Substitutions in a minibinder against a DUF4180 domain-containing protein

Target, from the Terrabacteria group: MTTTLETIHDVPVLMCAAEGGRIARESDALDLIGDAGYQGAGWVVVPVERFDEAFFELRTRVAGDIVQKFVQYGVRLAVIGDISRHTEASSSLRDFVRECNRGRQTWFLTDLDELRDRLRG

Starting binder, 81 residues: MSEELKAVEEFVKVMEKTLKAYESGKLSTSDLKKIYDAGQEFIKAFLEYLERRLSKEEYREARYRIYAADIKIDLALARAQ

Computed backbone of the complex, before any changes:
């Protein structure tokens, strides 16, 4: 499983590769959070390909459980990729994503350019 | 070394010893969970206290050390499920 430490506008970010194991449970989140802490990153960036369908189905609590661990340890999460098929199918997910994107704890963004724009200010 | 930073060092050592006791089989998963759960309110209060008394740089380092130890226990519990 490959991660890379990068700096975006002086913000250290742990970038996850699109290839690798699924991020499906709390222990997967804790592994990433621990790695981010070790490398001095305040953000972990995860491509949407690393998540299963269950993550985008709020009833499963997978997203809630994962996001809660990031909140607990003060590490921010950015999910990068096109999730329109999920948000078009679920108004609750669409609302959740909208609320997350209004804050600075968890972001659902289309691509890395959007992340760079958000971290600029 | 300040009394606050000494307290951080001692707390981290206790957490590390607890995890080692679990890993060696001296504590059950249930025991580890009870200790972990009991520690969470203390960690919250301790971090608030440290933030008021340490410089921003010292607090960032102390918080990292405490959370680095805490997350290892949390992970051990998550993997045991």
């Amino acid at each position: 499983m490959t991660t890379t430490l990068e700096t975006i506008h002086d913000v250290p970010v742990l970038m996850c590769a699109a290839e690798g194991g699924r991020i499906a449970r709390e222990s997967d989140a804790l592994d990433l959070i621990g790695d981010a802490g070790y490398q001095g990153a305040g953000w972990v960036v995860v491509p949407v390909e690393r998540f299963d369908e269950a993550f985008f189905e709020l009833r499963t609590r997978v997203a809630g459980d994962i996001v809660q661990k990031f909140v607990q340890y003060g590490v921010r999460l950015a999910v990068i990729g096109d999730i329109s098929r999920h948000t078009e199918a679920s108004s609750s997910l669409r609302d959740f994503v909208r609320e997350c994107n209004r804050g600075r704890q968890t972001w659902f963004l289309t691509d890395l350019d959007e992340l760079r724009d958000r971290l600029r200010g | 070394m300040s009394e606050e930073l000494k307290a951080v060092e001692e707390f981290v050592k206790v957490m590390e010893k607890t995890l080692k006791a679990y890993e060696s089989g001296k504590l059950s998963t249930s025991d580890l969970k009870k200790i972990y759960d009991a520690g969470q309110e203390f960690i919250k209060a301790f971090l608030e206290y440290l933030e008021r008394r340490l410089s921003k740089e010292e607090y960032r380092e102390a918080r990292y050390r405490i959370y680095a130890a805490d997350i290892k226990i949390d992970l051990a519990l998550a993997r045991a499920q």

The site is a mostly helical surface of the target, made up of Glu26, Ser27, Leu30, Asp31, Ile33, Gly34, Gly37, Tyr38, Lys69, Gln72 and Tyr73, with Gly40 in a loop. The binder meets it with Tyr36, on its second helix, and with a stretch of its third helix, where every substituted position from 63 onward lies. All structures here are modeled, so every effect on binding is a prediction rather than a measurement.

Trial 1. I71A and D74R change the middle of the binder's third helix. Ile71 packs against the target's Leu30, Ile33 and Tyr73. Asp74 rests on the target's Leu30 and Tyr73, hydrogen-bonds to that tyrosine and forms a salt bridge with Lys69. The predicted outcome is a large loss of binding, and the model finds no reliable placement for the binder. Removing hydrophobic bulk and putting a positive charge near the target's lysine could each be responsible.

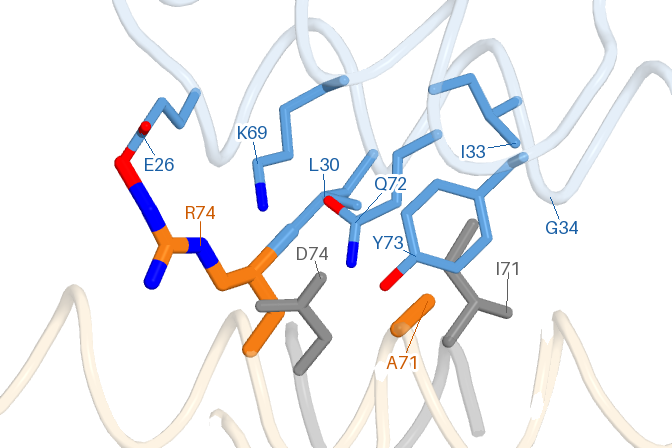
I71A and D74R near the target's Leu30, Ile33, Lys69 and Tyr73, with old side chains in gray, new ones in orange and target residues in blue. The close-ups each come from a single predicted structure, whose polar contacts are dashed; only those that persist from model to model count as bonds in the text.

Trial 2. A78L enlarges a binder residue that touches only the target's Ser27. Under this substitution, predicted affinity moves upward. Leu78 reaches the target's Glu26, Ser27 and Leu30, although the binder's Asp74 stops packing on Tyr73. Leucine probably covers surface that alanine is too short to reach. A78L is carried forward in the best design so far.

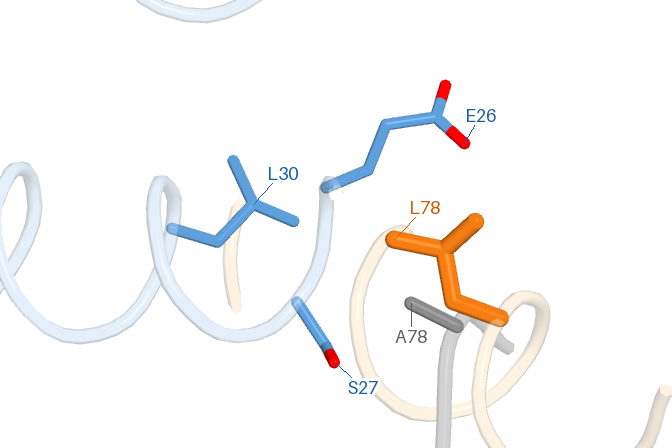
A78L beside the target's Glu26, Ser27 and Leu30.

Trial 3. Y64A and I71V shorten two binder side chains. Tyr64 lies against the target's Gly37 and Tyr38, and Ile71 now packs on its Tyr73. In this binder, the pair reduces predicted binding and is dropped. Ala64 makes no lasting contact, while Val71 packs on Leu30 and Tyr73, and the binder's Asp74 regains its packing on Tyr73. The missing ring at 64 is the likelier cause, though neither substitution is tested alone.

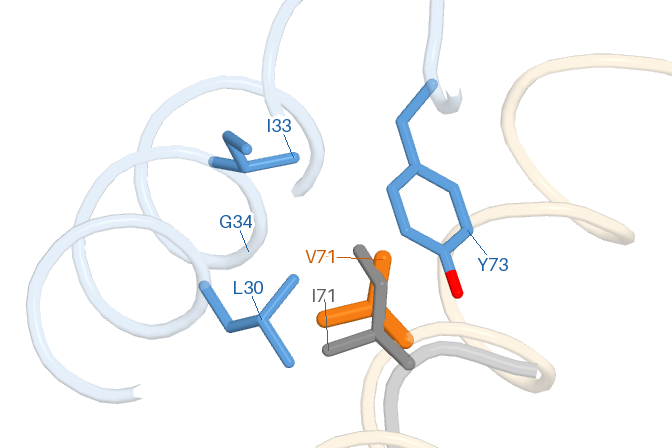
I71V among the target's Leu30, Ile33, Gly34 and Tyr73.

Trial 4. L78D puts an acid in place of the binder leucine that covers the target's Glu26, Ser27 and Leu30. The computed outcome is a steep loss of binding, with no dependable bound structure. Aspartate likely gives up the nonpolar packing while also bringing a negative charge close to Glu26.

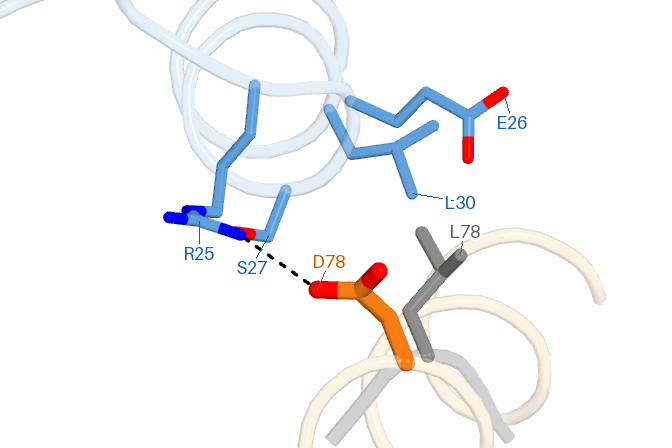
L78D with the target's Arg25, Glu26, Ser27 and Leu30.

Trial 5. Y36F removes the hydroxyl from the binder's Tyr36, which hydrogen-bonds to the target's Gln72 and Tyr73. Predicted affinity does not move appreciably, and tyrosine stays. Phe36 only grazes those two residues, which suggests that the hydrogen bonds add little net stability. This is common for polar groups that can bond to water instead.

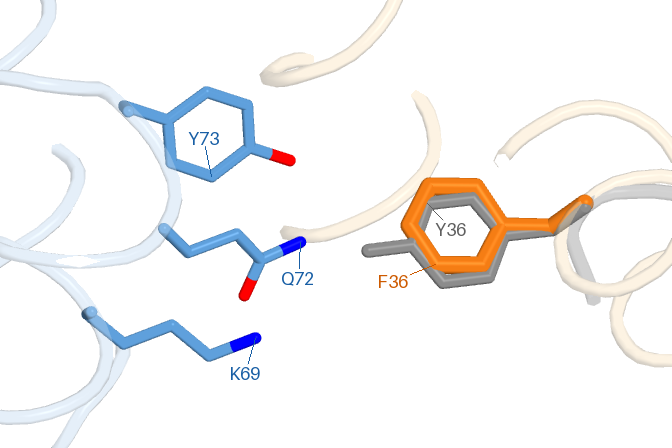
Y36F near the target's Lys69, Gln72 and Tyr73.

Trial 6. Y67R replaces a binder tyrosine that packs on the target's Tyr73 and hydrogen-bonds to the backbone of its Gln72. The substitution sharply reduces predicted binding and is discarded. Arg67 bonds to the backbone of Tyr73 instead, but the ring packing is gone, as is the hydrogen bond from the binder's Asp70 to Tyr73. A flexible, charged chain seems a poor stand-in for an aromatic ring here.

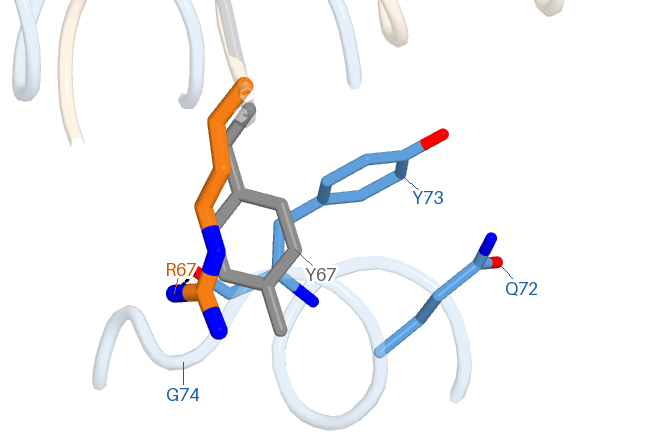
Y67R alongside the target's Gln72, Tyr73 and Gly74.

Trial 7. R63A and L75F come together. The binder's Arg63 just brushes the target's Tyr73 and Gly74, while its Leu75 packs on the target's Ser27 and Leu30. The modeled outcome is a major loss of binding, and the complex has no trustworthy arrangement. A rigid phenyl ring may fit poorly against the target helix, but its effect cannot be separated from that of R63A.

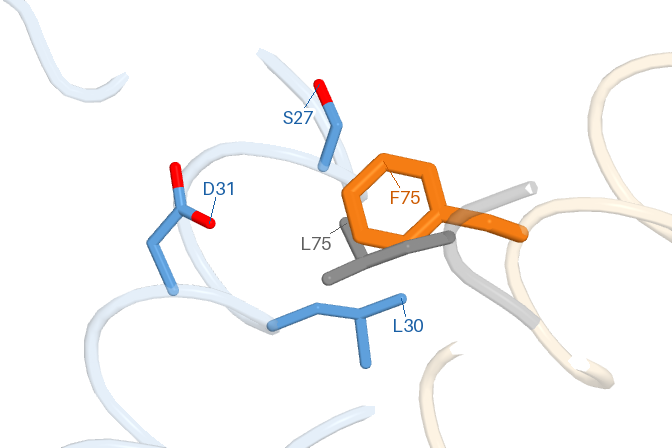
L75F facing the target's Ser27, Leu30 and Asp31.

Trial 8. Y64H and D70N alter the binder's Tyr64, which lies on the target's Gly37 and Tyr38, and its Asp70, which packs on and hydrogen-bonds to the target's Tyr73. Expected affinity stays about level, so neither is adopted. His64 still packs on Tyr38 and Asn70 keeps the hydrogen bond, though the binder's Tyr36 loses its bond to Tyr73. A smaller ring and a neutral amide apparently preserve enough of the original roles.

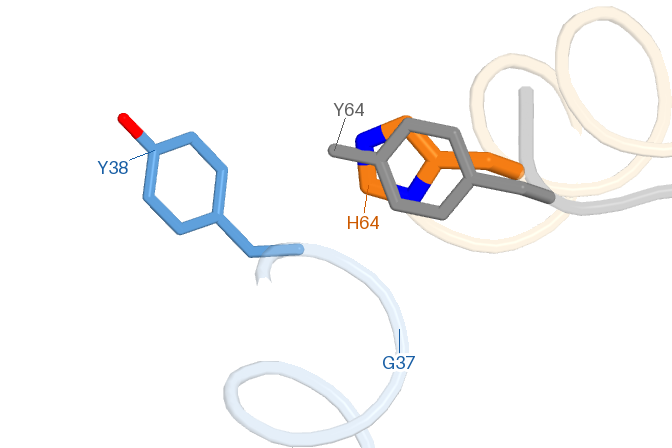
Y64H next to the target's Gly37 and Tyr38.

Trial 9. Y36R returns to the binder tyrosine that hydrogen-bonds to the target's Gln72 and Tyr73. This substitution greatly reduces predicted binding, leaving the binder's position uncertain. Since phenylalanine is tolerated, lost hydrogen bonds are an unlikely explanation. The ring may help support the interface, or arginine may be repelled by the target's nearby Lys69.

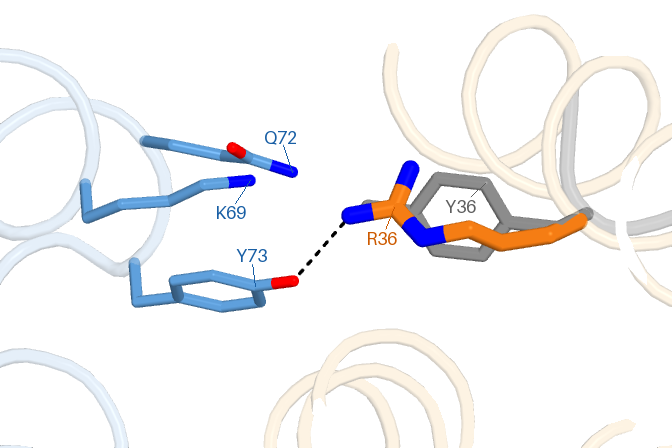
Y36R near the target's Lys69, Gln72 and Tyr73.

Trial 10. R63E and L75M reverse the charge of the binder's Arg63, in faint contact with the target's Tyr73 and Gly74, and replace its Leu75, which sits on Ser27 and Leu30. The predicted outcome is a large loss of binding, and both are dropped. Glu63 has no persistent contact, and Met75 packs on the same residues as leucine. The contacts do not explain a loss of this size.

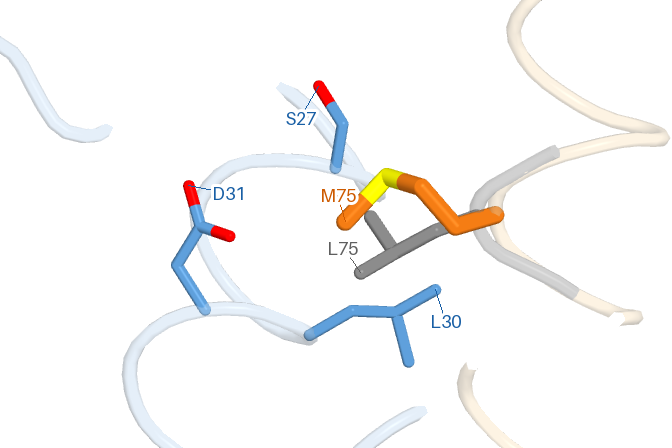
L75M facing the target's Ser27, Leu30 and Asp31.

Trial 11. D74T and L78R change neighboring turns of the binder helix. Asp74 engages the target's Leu30, Lys69 and Tyr73, and Leu78 covers its Glu26, Ser27 and Leu30. Computed affinity moves far downward, and no credible complex emerges. Threonine may be too short for aspartate's polar partners, and arginine may suit the leucine's patch poorly despite the nearby Glu26. Either could account for the result.

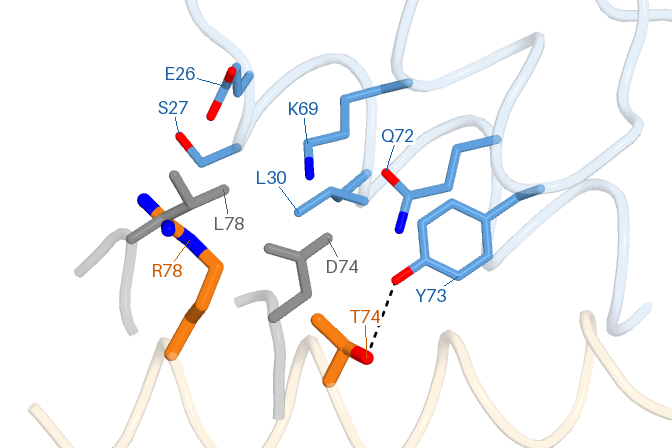
D74T and L78R with the target's Glu26, Ser27, Leu30, Lys69 and Tyr73.

Trial 12. L78N places a neutral amide where the binder's leucine packs on the target's Glu26, Ser27 and Leu30. It reduces predicted binding severely, so leucine remains. Asn78 hydrogen-bonds to Glu26 but loses the packing. Read with L78D, this suggests that the trouble is polarity itself, beyond any charge repulsion.

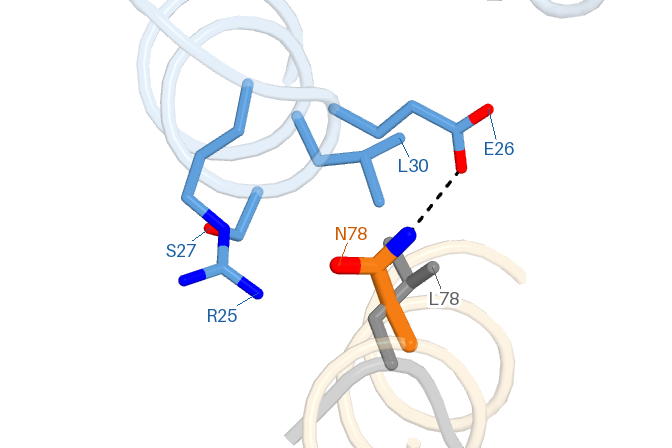
L78N with the target's Arg25, Glu26, Ser27 and Leu30.

Trial 13. D74L makes binder position 74 hydrophobic. The aspartate there packs on the target's Leu30, pairs with Lys69 and hydrogen-bonds to Tyr73. The expected outcome is a heavy loss of binding, and the model cannot settle on a bound position. Leucine can make neither polar interaction and probably leaves the target's lysine and tyrosine hydroxyl without a partner.

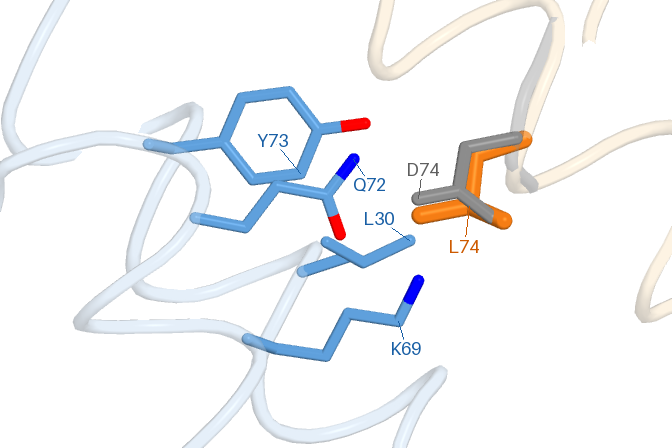
D74L, overlaid on the earlier design's pose, with the target's Leu30, Lys69, Gln72 and Tyr73.

Trial 14. R63Q and K72A remove two positive charges from the binder. Arg63 skims the target's Tyr73 and Gly74, and the binder's Lys72 has no regular contact. Under the pair, predicted affinity moves upward. Neither new residue holds a contact with the target, so the cause is unclear, though a change in overall charge or helix stability is possible. Both join A78L in the best design so far.

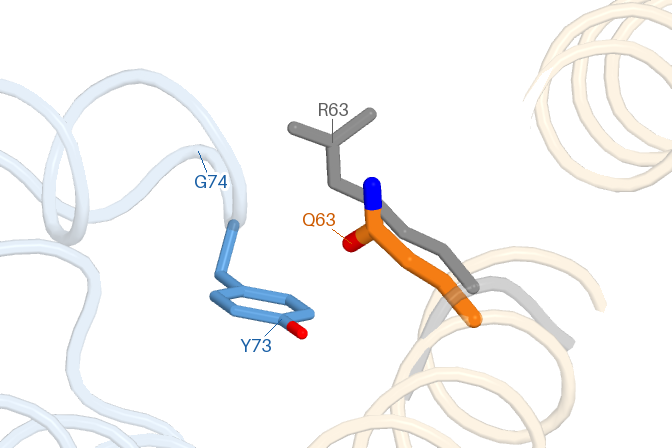
R63Q near the target's Tyr73 and Gly74.

Trial 15. D74N and L75K alter adjacent binder residues. Asp74 contacts the target's Leu30, Lys69 and Tyr73, and Leu75 packs on its Ser27 and Leu30. The pair leaves predicted binding essentially unaltered and is not kept. Asn74 retains the Leu30 packing and Tyr73 hydrogen bond but loses the salt bridge. Lys75 packs on Leu30 and forms a salt bridge with the target's Asp31, while the binder's Arg79 loses its own bridge to Asp31 and Leu78 leaves Leu30. The bridge to Lys69 thus looks dispensable, although Lys75 may be offsetting a cost.

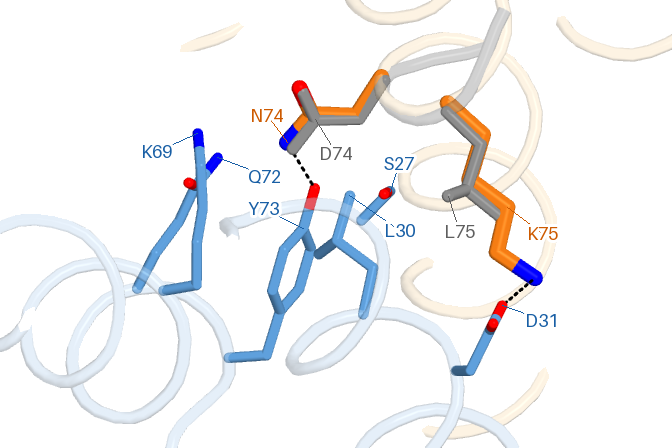
D74N and L75K with the target's Ser27, Leu30, Asp31, Lys69 and Tyr73.

Trial 16. Y36Q and L75Y replace the binder's Tyr36, hydrogen-bonded to the target's Gln72 and Tyr73, and its Leu75, packed on Ser27 and Leu30. The predicted outcome is a large loss of binding, so neither goes forward. Gln36 hardly reaches Tyr73, Tyr75 packs only on Leu30, and the binder's Arg79 loses its salt bridge to Asp31. Removing a ring at 36 and adding one at 75 both echo earlier losses, so either may be at fault.

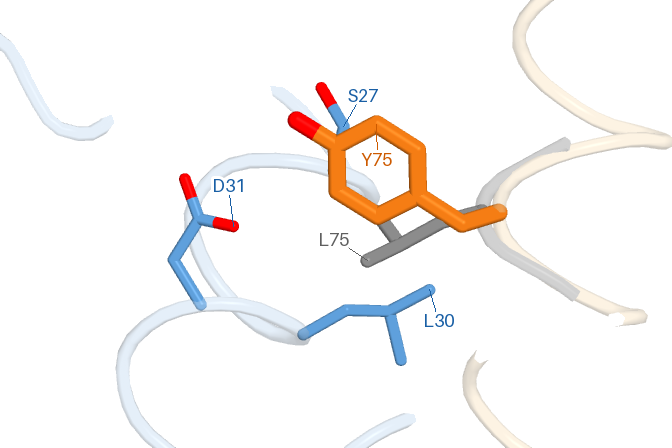
L75Y facing the target's Ser27, Leu30 and Asp31.

Trial 17. E16Q and L75K change Glu16, on the binder's first helix and without any stable target contact, and Leu75, which lies on the target's Ser27 and Leu30. Modeled affinity moves upward, and both are kept. Gln16 makes no contact either. Lys75 packs on Leu30 and Asp31 and takes over the Asp31 salt bridge from the binder's Arg79, while Leu78 again leaves Leu30. Lysine plausibly suits this spot because its carbon chain covers the leucine as its tip reaches the acid, but E16Q may share the credit.

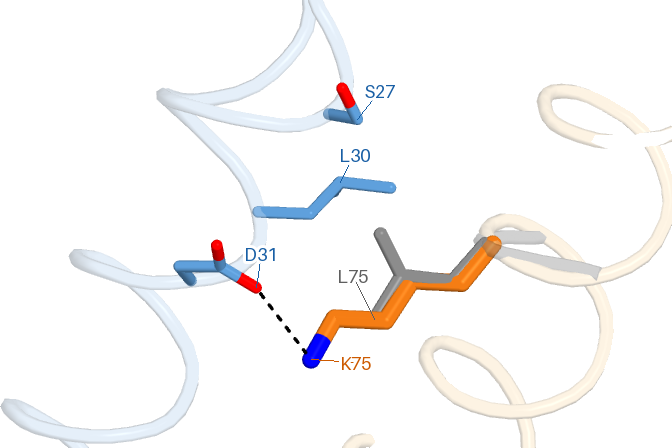
L75K facing the target's Ser27, Leu30 and Asp31.

The best design overall carries E16Q, R63Q, K72A, L75K and A78L. It is predicted to bind far better than the starting binder, and its interface is modeled with confidence, including a hydrogen bond from the binder's Gln40 to the target's Gln72.

Final binder: MSEELKAVEEFVKVMQKTLKAYESGKLSTSDLKKIYDAGQEFIKAFLEYLERRLSKEEYREAQYRIYAADIAIDKALLRAQ

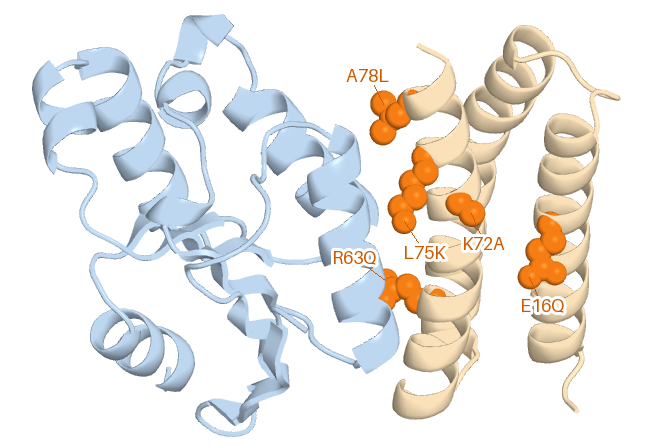
The final complex, with the target in pale blue, the binder in pale orange and side chains that differ from the start as orange spheres.

The predictions favor a binder whose third helix spans the target's Leu30 and Tyr73. The best-supported preferences are an aromatic ring at binder position 67 against Tyr73, tyrosine or phenylalanine at 36, and leucine at 78 over Glu26 and Ser27. At 74 they favor a short polar side chain that hydrogen-bonds to Tyr73, with aspartate also pairing with Lys69.

Evidence from paired substitutions is less certain. It supports a ring at binder position 64 against the target's Tyr38, a hydrophobic side chain such as isoleucine at 71, aspartate or asparagine at 70, and lysine at 75 bridging Leu30 and Asp31. Gln16, Gln63 and Ala72 accompany predicted gains without making lasting contacts.

The predictions argue against arginine at binder positions 36 or 67, aspartate or asparagine at 78, and leucine at 74. Arginine or threonine at 74, arginine at 78, and aromatic residues or methionine at 75 also warrant caution, though each appears only in a pair.